# Mutating a minibinder against a RidA family protein

The target was a RidA family protein from Chloroflexota.

Target sequence: MSEIKRINPEKLAQPPGDRYAHVVQYGNLIWISGQTSRDTEGKVIGRGDTLAQARQVNKNLQTAIEAAGGDMDNIVKVTIFLTPEADIEAARQAQNEYRAKFAAPASSMVIVQALANPEYLIEVEAFAVIN

Starting binder sequence: EIPDSFLSPAERAVRRQARGLADLERFLAAARAGDPDSEFANPIIVVLPPDEDKNGNPFLELVVLSANGEPLFAVELSEAELAEFLRQYEAAQ

The predicted pose of the binder on its target:
Amino acid sequence: MSEIKRINPEKLAQPPGDRYAHVVQYGNLIWISGQTSRDTEGKVIGRGDTLAQARQVNKNLQTAIEAAGGDMDNIVKVTIFLTPEADIEAARQAQNEYRAKFAAPASSMVIVQALANPEYLIEVEAFAVIN
Amino acid sequence: EIPDSFLSPAERAVRRQARGLADLERFLAAARAGDPDSEFANPIIVVLPPDEDKNGNPFLELVVLSANGEPLFAVELSEAELAEFLRQYEAAQ
Repeated sequence: MSEIKRINPEKLAQPPGDRYAHVVQYGNLIWISGQTSRDTEGKVIGRGDTLAQARQVNKNLQTAIEAAGGDMDNIVKVTIFLTPEADIEAARQAQNEYRAKFAAPASSMVIVQALANPEYLIEVEAFAVIN
Repeated sequence: EIPDSFLSPAERAVRRQARGLADLERFLAAARAGDPDSEFANPIIVVLPPDEDKNGNPFLELVVLSANGEPLFAVELSEAELAEFLRQYEAAQ
């Protein structure tokens, strides 16, 4: 009988007040909370730079899925949130950099009015399946 | 060929790297041939910031995209391997 596991990898910034878990796992199903460009210490990498933020987000997604025992090929769905200030073509470039080595997930890219911190230009949540 | 779903993450990484090295060889061959209609014509070449594997060994990720930004391949290189790639690619231009 599967149980629900909640994982906060040490290499990701600690969730404030333990309000969420970076990774929630039920059996082989993995939900990854929206990743922003925060590094391990919580510093926003790439302020004003959509490409730098998107690359850091991809690195954070990789850290999250690896903590659950998978790799980026296990990500089957992403939802990409951009702010109006984001450079959409830079976000697409980061997706294409990722797709050069990992299988493409199902994907939505949407523009929202704002993210939780105005410095975030991009946030990505993900769903994964481990075989 | 064994499907990726039967491989561990470590085994998939080895397979991805082997494919990337083979693609790098095809890319350099196309550059030497100079065919303007090649899928490798007018590439976007990206070197991602340096990273470390779990053992602390440094590597560089070389990513090659088509002229319109579509993914072609990626491969992990040492600093020496990247320098050699650049020498060969520049010589072919």

All structures, and all judgments of how a mutation affected binding, were computed rather than measured.

## Round 1: R12Q

The starting binder served as the first template, the design to beat. In its first helix, R12 formed a salt bridge with target D71 and a hydrogen bond to target N74. The R12Q variant's affinity was estimated to be far lower than the template's, and no reliable binding pose emerged. Glutamine can form hydrogen bonds but is shorter and neutral, so arginine's charge or reach probably mattered.

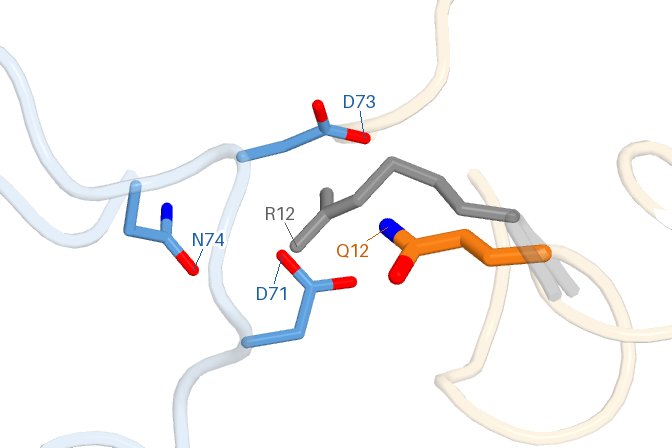
R12Q laid onto the template's pose beside target D71, D73 and N74, with the old side chain gray, the new one orange and target residues blue. Here and below, any dashes link polar atoms that lie close in one sampled model; the text follows the consensus of the predictions, so the two can differ.

## Round 2: S66D

S66D put an acid in a binder loop, replacing a serine that had no steady contact with the target. Predicted binding went down. The variant could not be placed with confidence, and the contacts offered no explanation for the loss.

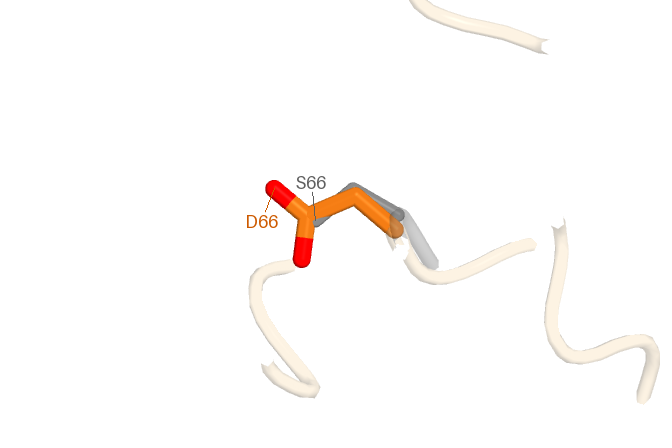
S66D laid onto the template's pose, with no target residue close enough to draw.

## Round 3: V63M

Binder V63, in the third strand, rested against target E97. Modelled binding after V63M was reduced, and the pose became uncertain. Valine is compact and favors strands, so the longer, more flexible methionine may have fitted this spot less well.

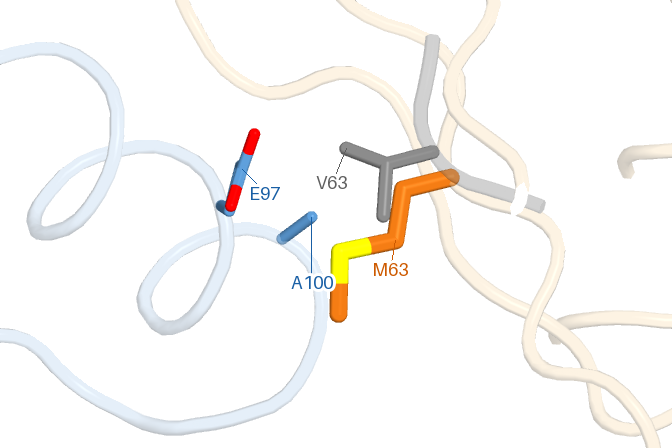
V63M with target E97 and A100.

## Round 4: S5H

S5, in a loop near the binder's N-terminus, only grazed target N131. S5H was evaluated for its effect on binding, and the prediction was unfavorable. No dependable pose was found. The histidine ring may have been awkward to accommodate, although so faint an original contact explained little.

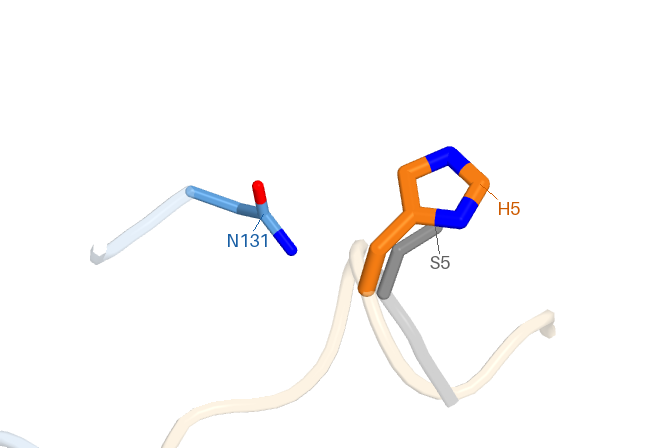
S5H with target N131.

## Round 5: R16K

In the binder's first helix, R16 formed salt bridges with target D71 and D73 and lay against target K101 and F102. The R16K variant's affinity was estimated to be far below the template's, and its placement was unresolved. Lysine kept the positive charge, which suggested that the site also needed arginine's reach or its broad guanidinium group, able to engage both acids.

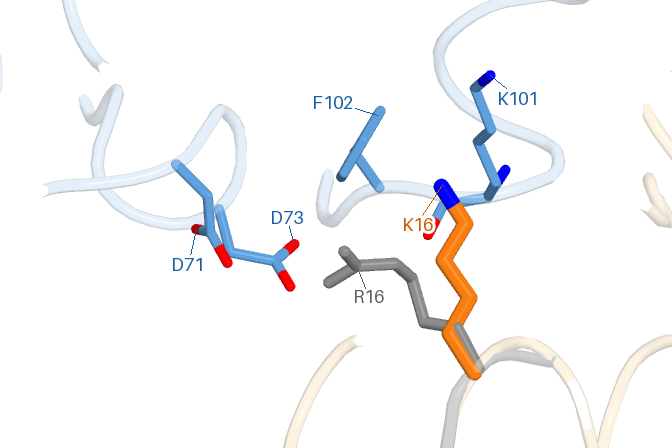
R16K laid onto the template's pose, with target D71, D73, K101 and F102.

## Round 6: A74V

A74V enlarged a residue in the binder's fourth strand that sat against target A100. Computed binding fell, and the variant had no convincing pose. Two alanines allow a close approach between chains, which valine's extra methyl groups may have obstructed.

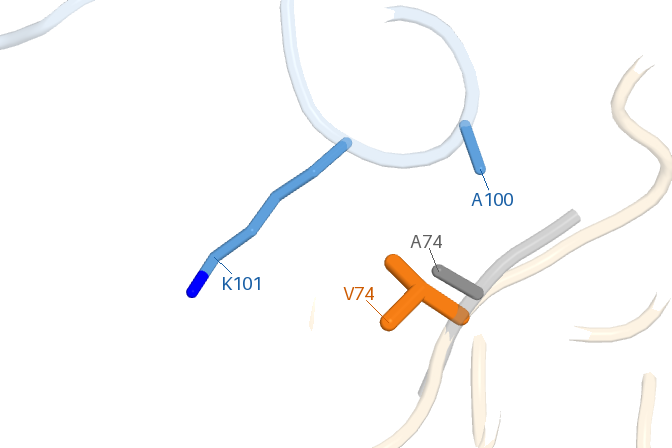
A74V with target A100 and K101.

## Round 7: R16M

R16M replaced the binder arginine that paired with target D71 and D73 and touched target K101 and F102. Predicted binding after this mutation was sharply reduced, with no trustworthy pose. Methionine offers a long nonpolar chain but cannot form salt bridges, a likely reason for the loss.

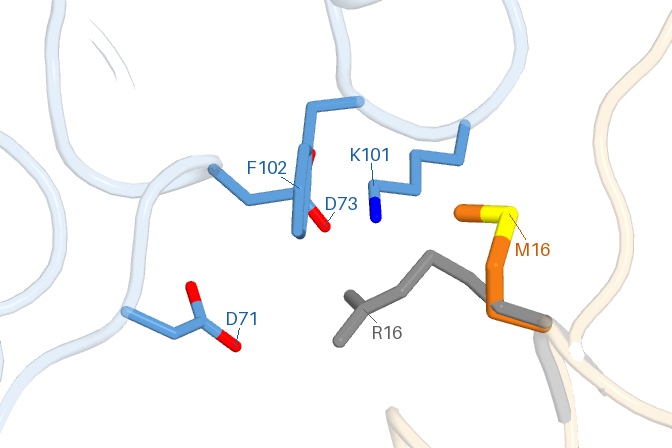
R16M laid onto the template's pose, with target D71, D73, K101 and F102.

## Round 8: P71G

Binder P71, in a loop, nestled against target N96, R99 and A100. When P71G was evaluated, the computed effect on binding was unfavorable. The complex could not be modelled confidently. Glycine lacks both proline's packing surface and its backbone rigidity, and either loss could have been responsible.

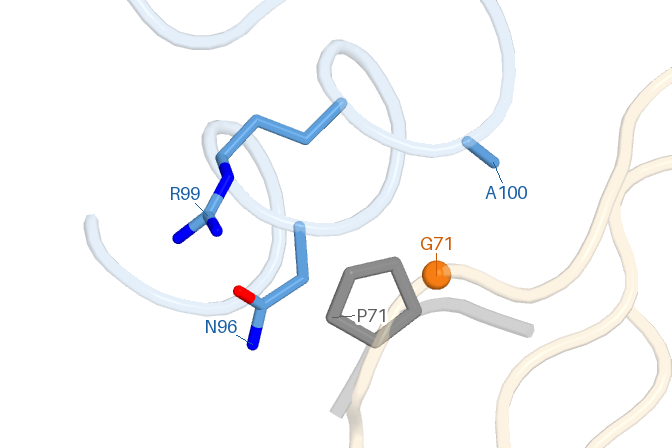
P71G with target N96, R99 and A100.

## Round 9: E70T

E70, in the same binder loop, only brushed target N96 and R99. The E70T variant's affinity was estimated to be close to the template's. Threonine made no lasting target contact, suggesting that the glutamate's light touch had contributed little. The starting binder remained the template.

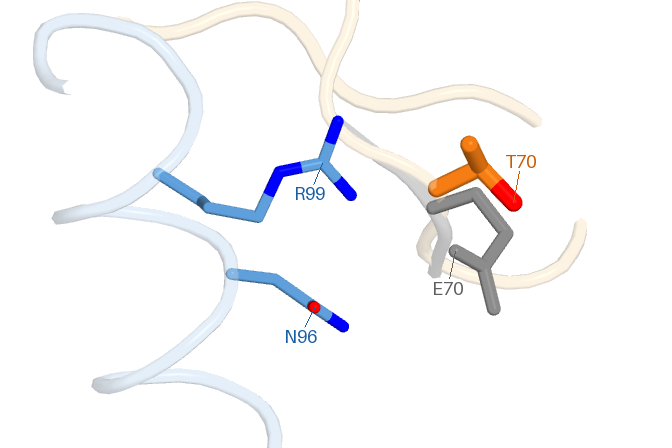
E70T with target N96 and R99.

## Round 10: V64I

V64I added one carbon to a residue in the binder's third strand that had no steady target contact. Predicted binding went up, and the variant became the template. Isoleucine made no steady contact either, so the interface did not explain the gain. Better packing within the binder might have steadied the strand carrying its contact residues V63 and L65.

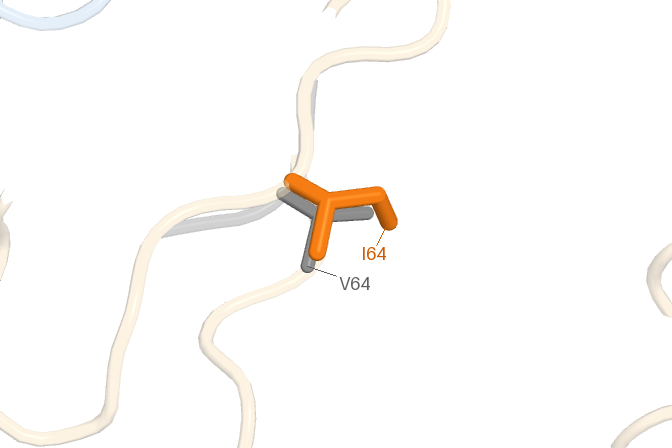
V64I, with no target residue close enough to draw.

## Round 11: E61D

Binder E61, also in the third strand, lay against target K101 and formed a salt bridge with it. Modelled binding after E61D was improved, and the mutation joined V64I in the template.

Aspartate preserved both interactions. Elsewhere, binder E76 came to rest against target K101, while the salt bridge between binder D51 and target K59 was lost. The shorter acid may have held the lysine with less side-chain freedom to give up, or left room for E76 to approach.

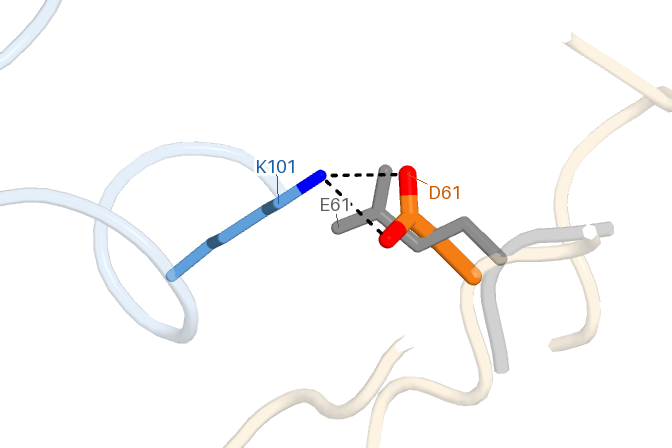
E61D with target K101.

## Round 12: D61Q

D61Q put a neutral amide in place of the new binder aspartate, which touched target K101 and paired with its charge. The predicted effect on binding was strongly unfavorable, and no reliable pose remained. Glutamine is about the size of the glutamate tolerated here earlier, so the missing negative charge was the likeliest cause.

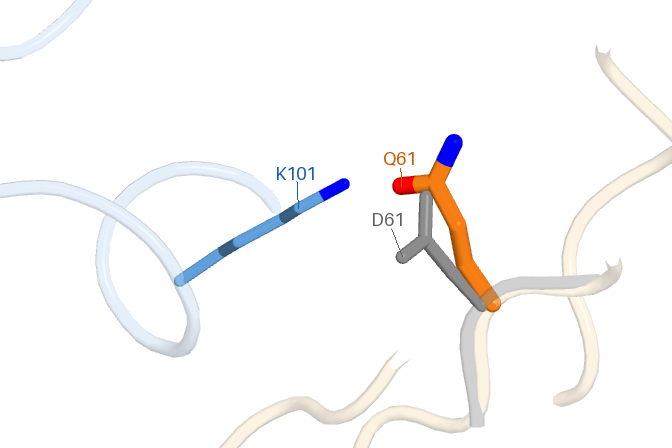
D61Q laid onto the template's pose, with target K101.

## Round 13: E70V

E70V placed a nonpolar side chain at the binder loop position where glutamate skimmed target N96 and R99. The variant's estimated affinity was about the same as the template's, and it was not carried forward. Valine had no persistent target contact. The salt bridge from binder D51 to target K59 returned, but brought no evident net benefit.

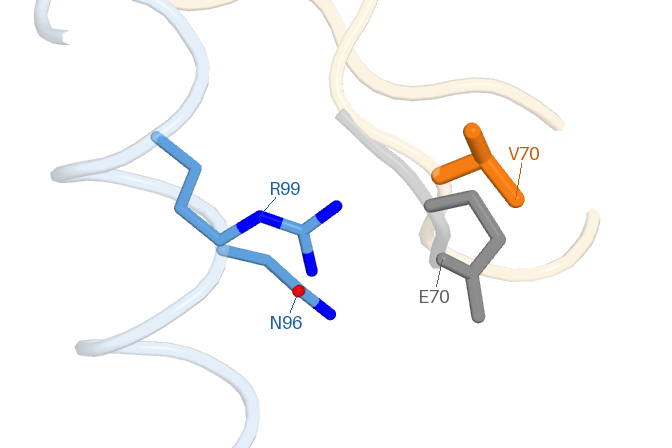
E70V with target N96 and R99.

## Round 14: E70G

E70G removed that same glutamate side chain, at the margin of target N96 and R99. Computed binding rose, and the template became E61D/V64I/E70G.

Glycine made only glancing contact with target N96, and binder D51 again paired with target K59. That bridge had also returned with valine, so it was unlikely to explain the gain alone. Nor was loss of charge, since threonine and valine had both made little difference. Glycine's backbone freedom may instead have let the loop settle, favoring the contacts of its binder neighbors G69 and P71.

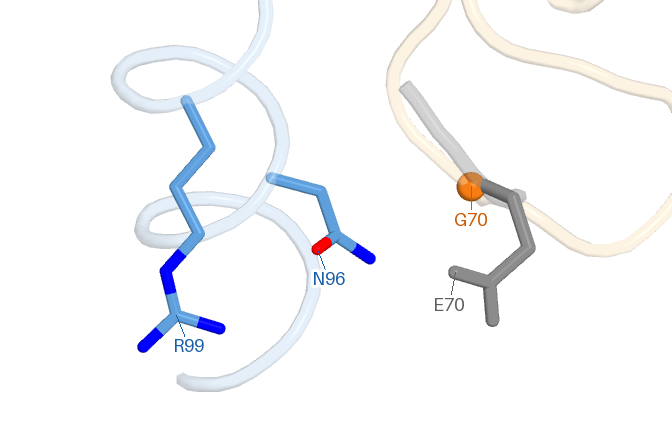
E70G with target N96 and R99.

## Round 15: R16M

R16M was tried on the updated template, where binder R16 still bridged target D71 and D73 and leaned on target K101 and F102. Predicted binding after the mutation was greatly reduced. This time the pose could be interpreted: methionine kept the packing against K101 and F102 but lost both salt bridges. Packing alone therefore appeared insufficient, consistent with round 7.

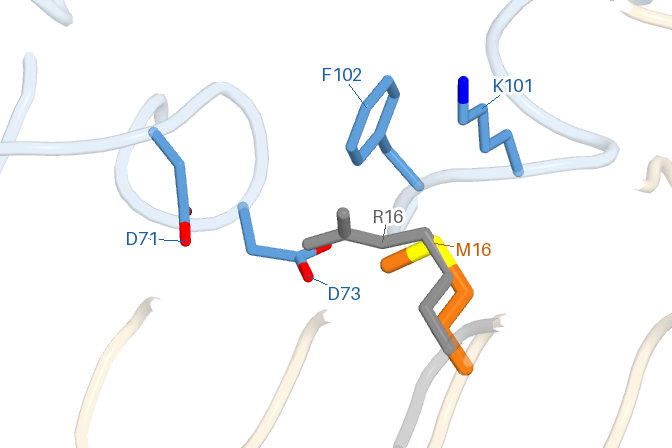
R16M with target D71, D73, K101 and F102.

## Round 16: P71M

P71M replaced the binder's loop proline, which fitted against target N96, R99 and A100. Its effect on binding was evaluated, and the prediction was strongly unfavorable. Methionine made no stable target contact, and although binder R12 gained packing and a salt bridge with target D73, these did not compensate. Since both a smaller and a larger residue had fared worse, proline's ring shape and rigidity probably mattered more than bulk.

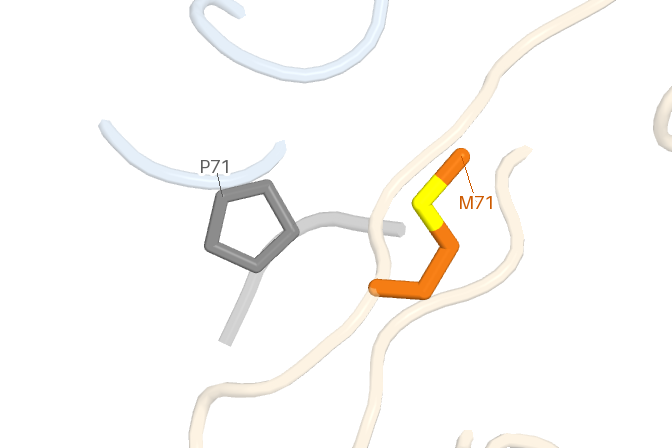
P71M with the old binder laid onto the new pose, and no target residue close enough to draw.

## The resulting design

The best design was E61D/V64I/E70G, from round 14. It was predicted to bind far better than the starting binder, and its interface was modelled with confidence.

Final binder sequence: EIPDSFLSPAERAVRRQARGLADLERFLAAARAGDPDSEFANPIIVVLPPDEDKNGNPFLDLVILSANGGPLFAVELSEAELAEFLRQYEAAQ

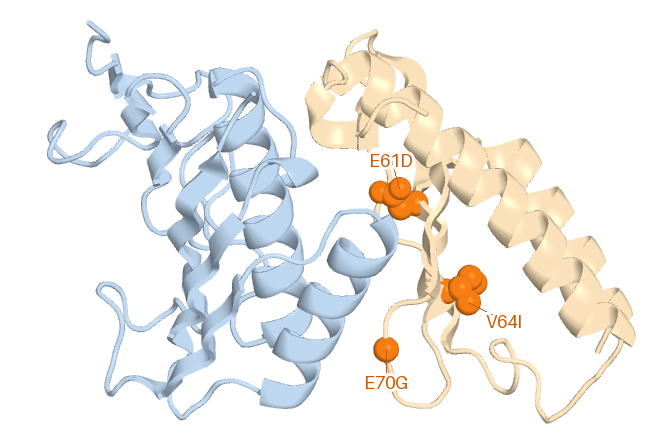
The whole final complex, with the target pale blue, the binder pale orange and the side chains changed by E61D/V64I/E70G as orange spheres.

## What this target wants from a binder

The predictions favored complementary charges in two main places. Binder R12 and R16 engaged the acidic patch formed by target D71 and D73, and even lysine was a poor substitute at position 16. Target K101 called for an acid at binder position 61, preferably aspartate, and in the final model it also formed a salt bridge with binder E76.

Around these charges, the models preferred compact binder residues: V63 against target E97, P71 against target N96, R99 and A100, and A74 close enough to target A100 for a hydrogen bond between their backbones. Isoleucine at binder position 64 and glycine at 70 were favored too, probably indirectly. Further contacts joined binder P9 to target G70 and D71, binder L48 to target R55, binder D51 to target K59, and binder L65 and G69 to target N96, although these positions, like E76, were never varied.

The predictions argued most strongly against replacing either arginine, neutralizing binder position 61 or exchanging P71 for methionine. They also disfavored glycine at binder position 71, the larger side chains tried at 63 and 74, and S5H and S66D, even though those serines had little or no contact with the target.